# Mutations in a minibinder against a DnaA C-terminal domain-containing protein

A tyrosine ends the target's chain, placing an aromatic ring beside a lysine-rich helical surface. The target was a chromosomal replication initiator DnaA C-terminal domain-containing protein from Planctomycetota, and the design was an 85-residue minibinder.

Target sequence: MIPIEKVIKGCCKYYGKKEEELLRKGKGKRERQAAIYVSKIMSNAKNTEIGRYFGIQGSTVSEALKRVETRIKREGKFRKEIEVLKKTIRY

Starting binder sequence: SLEVMLEILREIRDLIHRGVAPLFWAIFDGDYPALMAGLERLAARAAASDPERARRARRIIRRLERERRRDPGAFDELRRRLRAD

The two are predicted to dock like this:
């Protein structure tokens, strides 16, 4: 498992955003959804810890994860983006 | 070799502070021309304002060209490695 700090830094490098831009509260941003998701699947962080980074509650993280999982099932392009993002973080 | 390609991948990742997605997409898709075009565009944009980054990008381009000549299958090996994980 990768420390959540490294996962977040990798997302910033992937999307070309500063941490404050990526972690800023806001609904529906593709990059933020992807970052929350990979934080959960690639790190040992609990939803409440993830929420502290993204400025939201743990229950809101849980809701966001469900929406991302649905999007991955419906959008092949988004699913591929997640796969490439994971490789960017891991390598 | 795969090991040389992995070193080059890390150099590409280290070269860019922000916005590596297009280069990694190109590698993941096995699109060598897109990867090279992306690196050349980065070198061109950096030439005046950040000449050290431009030099590093051009060095990476030369390493990729050399490895492609020495081991034509290495890029496809990297692609397969990334997709297998």
């Amino acid at each position: 498992m990768i420390p959540i700090e490294k996962v977040i830094k990798g997302c910033c490098k992937y999307y070309g955003k500063k941490e404050e831009e990526l972690l800023r509260k806001g609904k529906g941003k593709r990059e933020r959804q992807a970052a929350i998701y990979v934080s959960k699947i690639m790190s040992n962080a609990k939803n409440t810890e993830i929420g502290r980074y993204f400025g939201i509650q743990g229950s809101t993280v849980s809701e966001a994860l469900k929406r991302v999982e649905t999007r991955i099932k419906r959008e092949g392009k988004f699913r591929k983006e997640i796969e490439v993002l994971k490789k960017t973080i891991r390598y | 070799s795969l090991e040389v390609m992995l070193e080059i991948l890390r150099e590409i990742r280290d070269l860019i502070h922000r916005g590596v997605a297009p280069l990694f997409w190109a590698i993941f898709d096995g699109d060598y021309p897109a990867l090279m075009a992306g690196l050349e565009r980065l070198a061109a944009r950096a030439a005046a304002s950040d000449p050290e980054r431009a030099r590093r990008a051009r060095r990476i381009i030369r390493r990729l060209e050399r490895e492609r000549r020495r081991d034509p299958g290495a890029f496809d090996e990297l692609r397969r490695r990334l997709r297998a994980d």

All structures and binding effects described here were computed, and none was tested by experiment. Each round mutated the running best, initially the starting design, and was compared with it.

## Round 1: L6Y

Binder L6, in helix 1, lay against the target's terminal Y91. With tyrosine in its place, the design ranked worse. No reliable binding arrangement emerged, so it was unclear why the larger ring was unfavorable in this background.

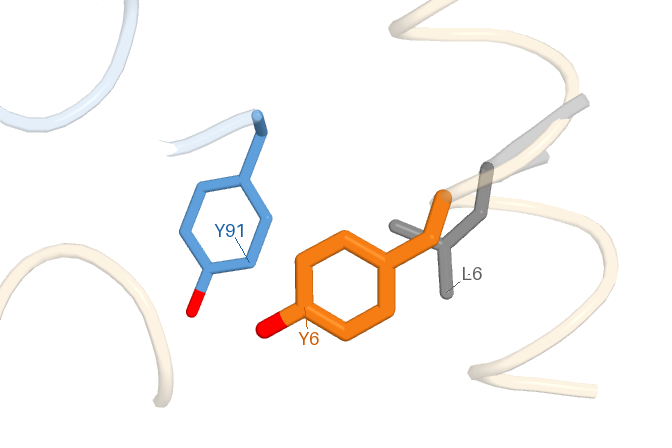
L6Y beside target Y91, with the old side chain gray, the new one orange and target residues blue, as in all close-ups. Only one of the repeated predictions is pictured each time, with dashes for its possible hydrogen bonds; a bond that most other predictions lack is treated as absent in the text.

## Round 2: F28R

In binder helix 2, F28 rested on target K80 and V84. Arginine was predicted to destabilize the complex, and the variant could not be placed with confidence. A positive charge probably suited neither the nonpolar valine nor the lysine.

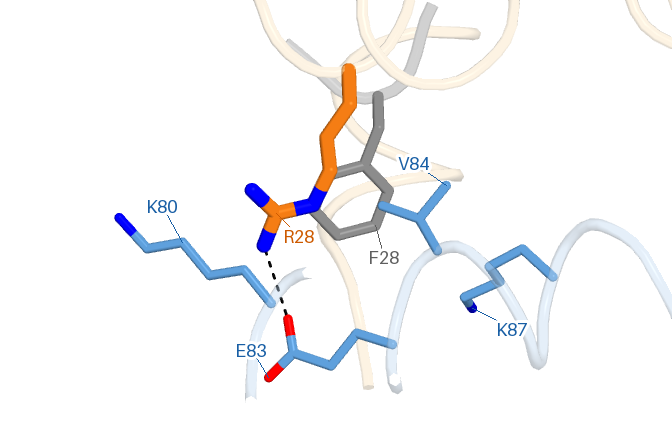
F28R with target K80, E83, V84 and K87.

## Round 3: F28Y

Tyrosine added a hydroxyl to the binder ring that covered target K80 and V84. The variant ranked worse, and its position on the target was uncertain. The hydroxyl may have lacked room or a hydrogen-bond partner.

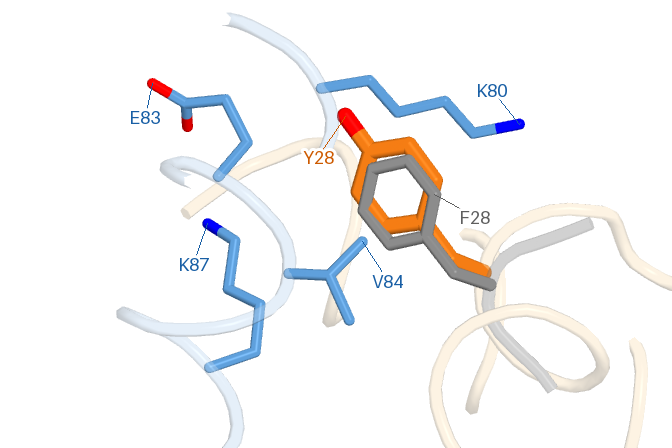
F28Y near target K80, E83, V84 and K87.

## Round 4: F28L

Leucine offered a smaller, branched hydrocarbon at the same contact with target K80 and V84. This mutation ranked below the running best and gave no dependable model. Hydrophobicity alone seemed insufficient, perhaps because a flat ring covered the patch better.

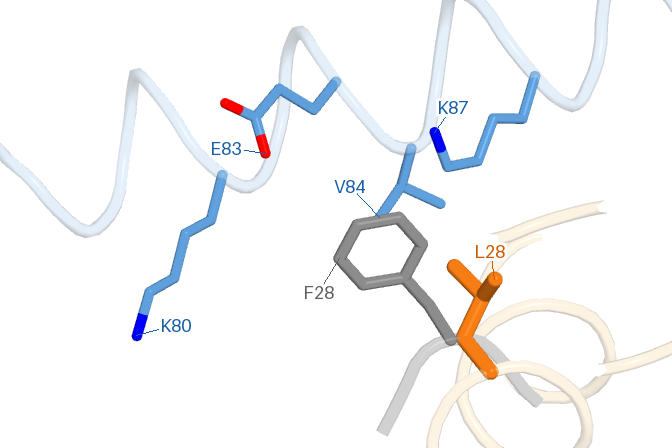
F28L alongside target K80, E83, V84 and K87.

## Round 5: R18S/A21Y

Binder R18, in a loop, leaned on target G16, while A21 in helix 2 touched target Y14 and shared a backbone hydrogen bond with it. Together, the mutations were predicted to destabilize the complex. Docking was ambiguous. Tyrosine may have crowded the close approach to Y14, but its effect could not be separated from the serine's.

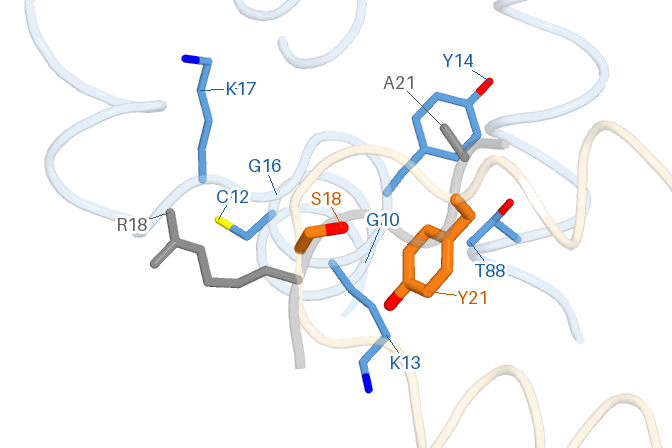
R18S/A21Y laid onto the earlier design's pose, with target G10, C12, K13, Y14, G16, K17 and T88.

## Round 6: F28Q

Glutamine put a neutral amide where binder F28 met target K80 and V84. The design ranked worse and lacked a well-defined binding mode. A polar, flexible side chain was probably a poor substitute for the ring's nonpolar face.

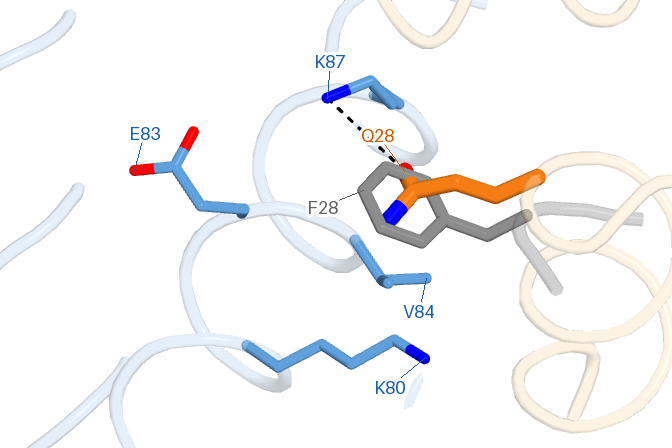
F28Q with target K80, E83, V84 and K87.

## Round 7: V20M

Near the start of binder helix 2, V20 contacted target K13 and formed backbone hydrogen bonds with K13 and Y14. Methionine lowered the ranking. No trustworthy pose was available to show why, although the longer side chain may have disturbed this backbone pairing.

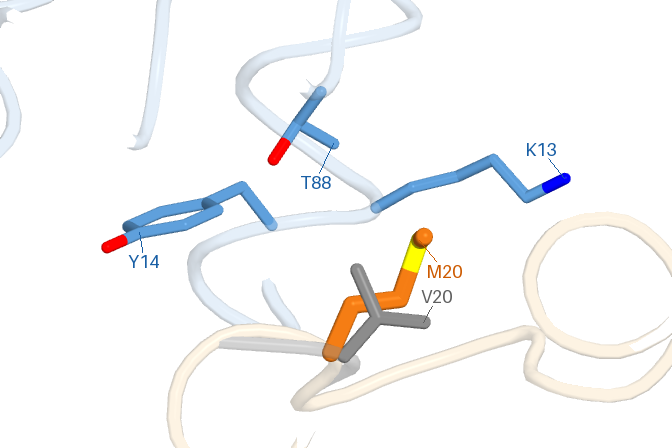
V20M beside target K13, Y14 and T88.

## Round 8: R18H/G19Y

Binder R18 touched target G16, and neighboring G19 made a backbone hydrogen bond with target K13. The double mutant ranked worse, with its placement unresolved. Replacing glycine with a bulky ring could have strained the entry to helix 2, though the histidine may also have contributed.

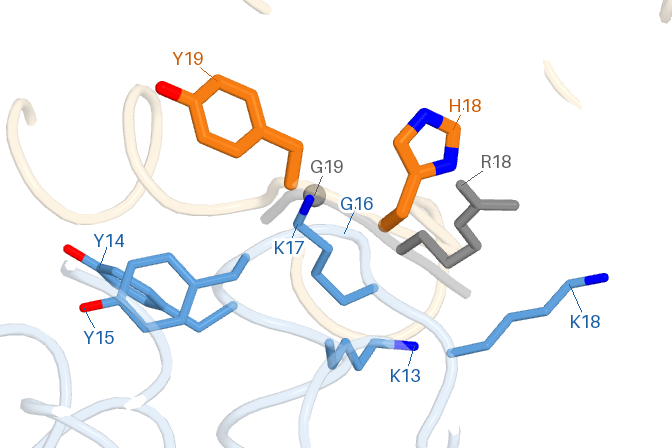
R18H/G19Y with target K13, Y14, Y15, G16, K17 and K18.

## Round 9: L6Y/L9F

Binder L6 and L9, a turn apart in helix 1, both lay against target Y91. The paired mutations were predicted to stabilize the complex, and the variant became the running best.

Both new rings contacted Y91, and F9 also reached target K87 and T88. Binder R10 joined the packing on Y91, and D14 gained a salt bridge to target K13. Binder R13 stopped packing on Y91, and both R13 and I16 lost backbone hydrogen bonds to K13, although R13's positive charge now lay near that lysine. Broader coverage of the target's terminus plausibly outweighed these costs. Because L6Y alone had ranked worse, the gain appeared to require F9, but whether Y6 helped alongside it remained unknown.

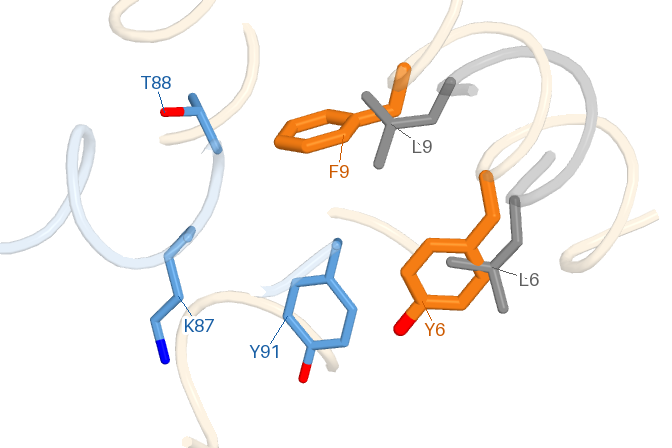
L6Y/L9F with target K87, T88 and Y91.

## Round 10: F28L

In the L6Y/L9F background, binder F28 still rested on target K80 and V84. Leucine ranked far worse here and yielded no credible pose. The changes in helix 1 had apparently not relieved the need for this ring.

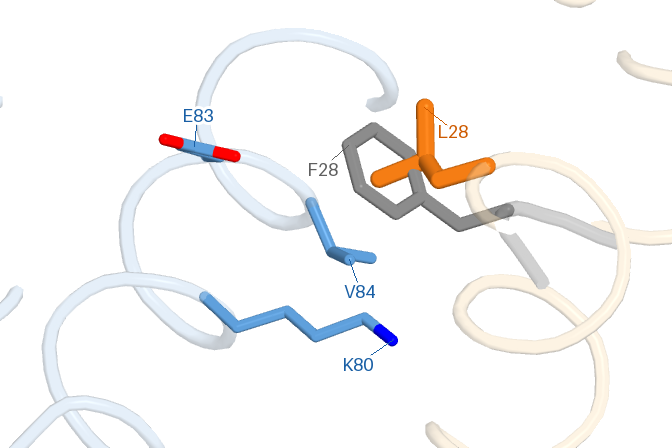
F28L near target K80, E83 and V84.

## Round 11: F24I

Binder F24, in helix 2, spanned target Y14, V84 and T88. Isoleucine was predicted to destabilize the complex. It kept V84 and T88 but no longer reached Y14, suggesting that the ring was needed to bridge the two target helices.

Elsewhere, binder F9 lost contact with target K87, and I16 with target K13. Binder R13 moved away from K13, while R18 settled against target G16.

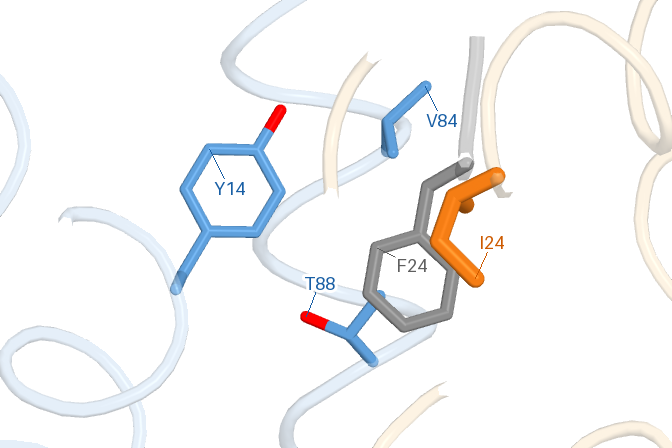
F24I with target Y14, V84 and T88.

## Round 12: R13H

From helix 1, binder R13 hydrogen-bonded to the backbone of target T88 and Y91, while lying near the like charge of target K13. The histidine variant ranked worse and could not be reliably positioned. The shorter side chain probably could not reach those backbone groups, a loss that any relief of repulsion did not offset.

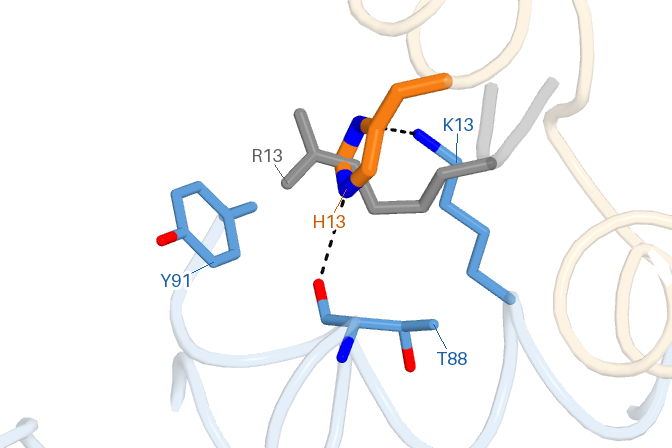
R13H beside target K13, T88 and Y91.

## Round 13: F9M/D85E

Binder F9 covered target K87, T88 and Y91, and the binder's terminal D85 hydrogen-bonded to Y91. Changing both gave a worse ranking and an uncertain interface. Either losing the ring or lengthening the acidic side chain could have disrupted the fit around Y91.

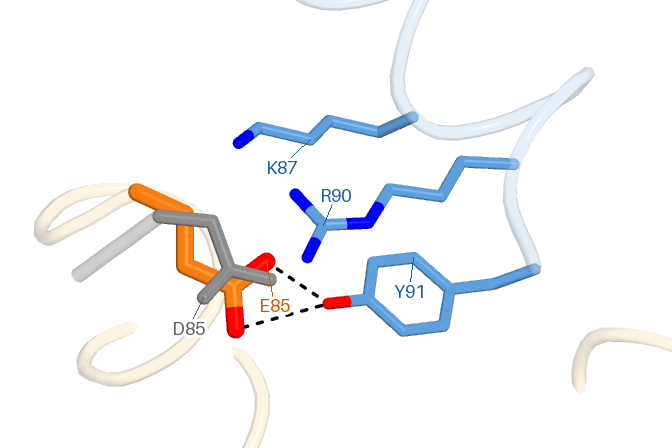
D85E with target K87, R90 and Y91.

## Round 14: R83H

Binder R83, in helix 5, had no persistent contact with the target. With histidine there, the design ranked far better, and the mutation was carried forward. H83 made no lasting contact either, and binder F9 lost its contact with target K87, so the contacts did not explain the gain. Reduced positive charge near a basic target was one possible cause.

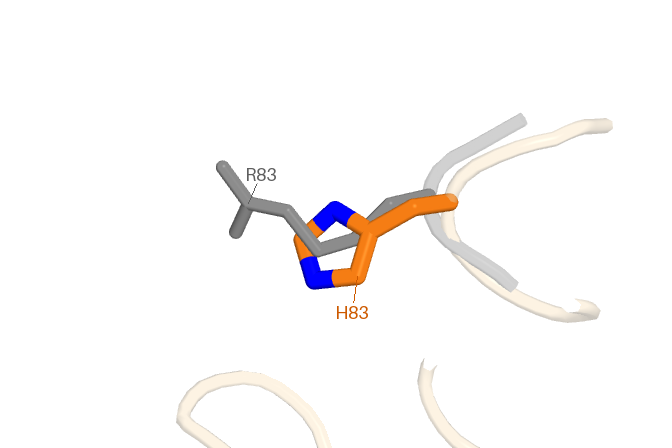
R83H, with no target residue close enough to be drawn.

## Round 15: A21S

The methyl group of binder A21 sat against target Y14. Serine ranked far worse, leaving no convincing model of the complex. Its hydroxyl may have been costly to bury against the aromatic ring.

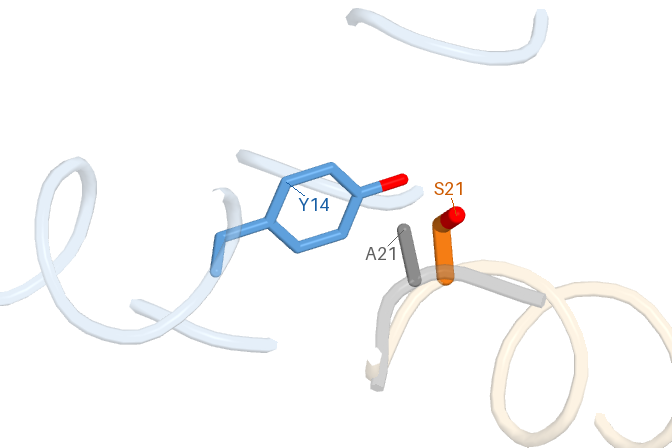
A21S beside target Y14.

## Round 16: R18P

In the loop before helix 2, binder R18 only grazed target Y15 and G16. Proline was predicted to stabilize the complex and was retained. Its contact with those residues was equally marginal, so the benefit may have come from a stiffer loop or the removal of another positive charge.

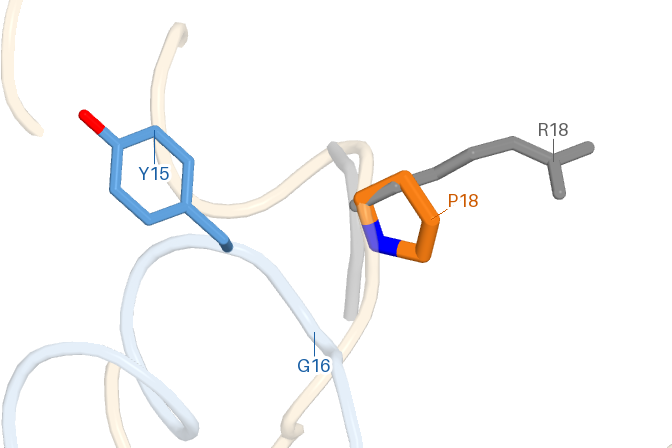
R18P near target Y15 and G16.

## The final design

The best design overall carried L6Y/L9F/R18P/R83H. It ranked far better than the start, and its interface was predicted with confidence.

Final binder sequence: SLEVMYEIFREIRDLIHPGVAPLFWAIFDGDYPALMAGLERLAARAAASDPERARRARRIIRRLERERRRDPGAFDELRRRLHAD

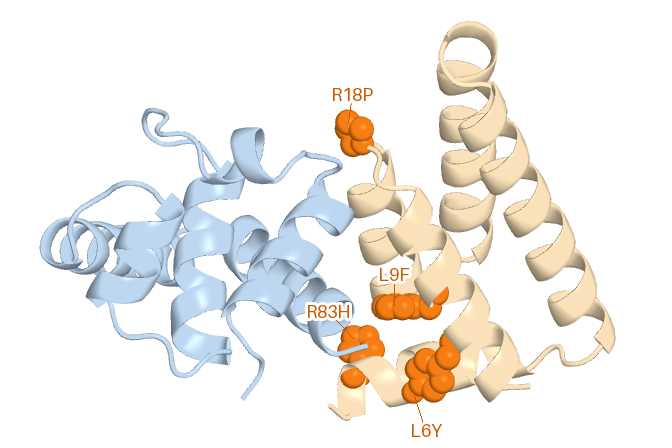
The final complex, with the target pale blue, the binder pale orange and side chains differing from the start as orange spheres.

## What the predictions favored

Around target Y91, the predictions favored binder Y6 and F9 as a pair, together with the long reach of R13 to the backbone of T88 and Y91. Binder L82 and D85 also contacted Y91, and both made backbone hydrogen bonds with target K87.

Along helix 2, they favored a small nonpolar A21 against target Y14, a phenylalanine at 24 bridging Y14 and T88, and another at 28 over V84. Binder W25 hydrogen-bonded to Y14 and lay across target K77, K80, E81 and V84, while D14 and D29 formed salt bridges with target K13 and K80, respectively. These last three binder residues were never varied.

At the periphery, P18 and H83 were preferred to arginines despite making little or no contact. The predictions argued against aliphatic, polar or charged replacements for F28, and even against tyrosine there. Isoleucine at 24, serine at 21, methionine at 20 and histidine at 13 were also disfavored.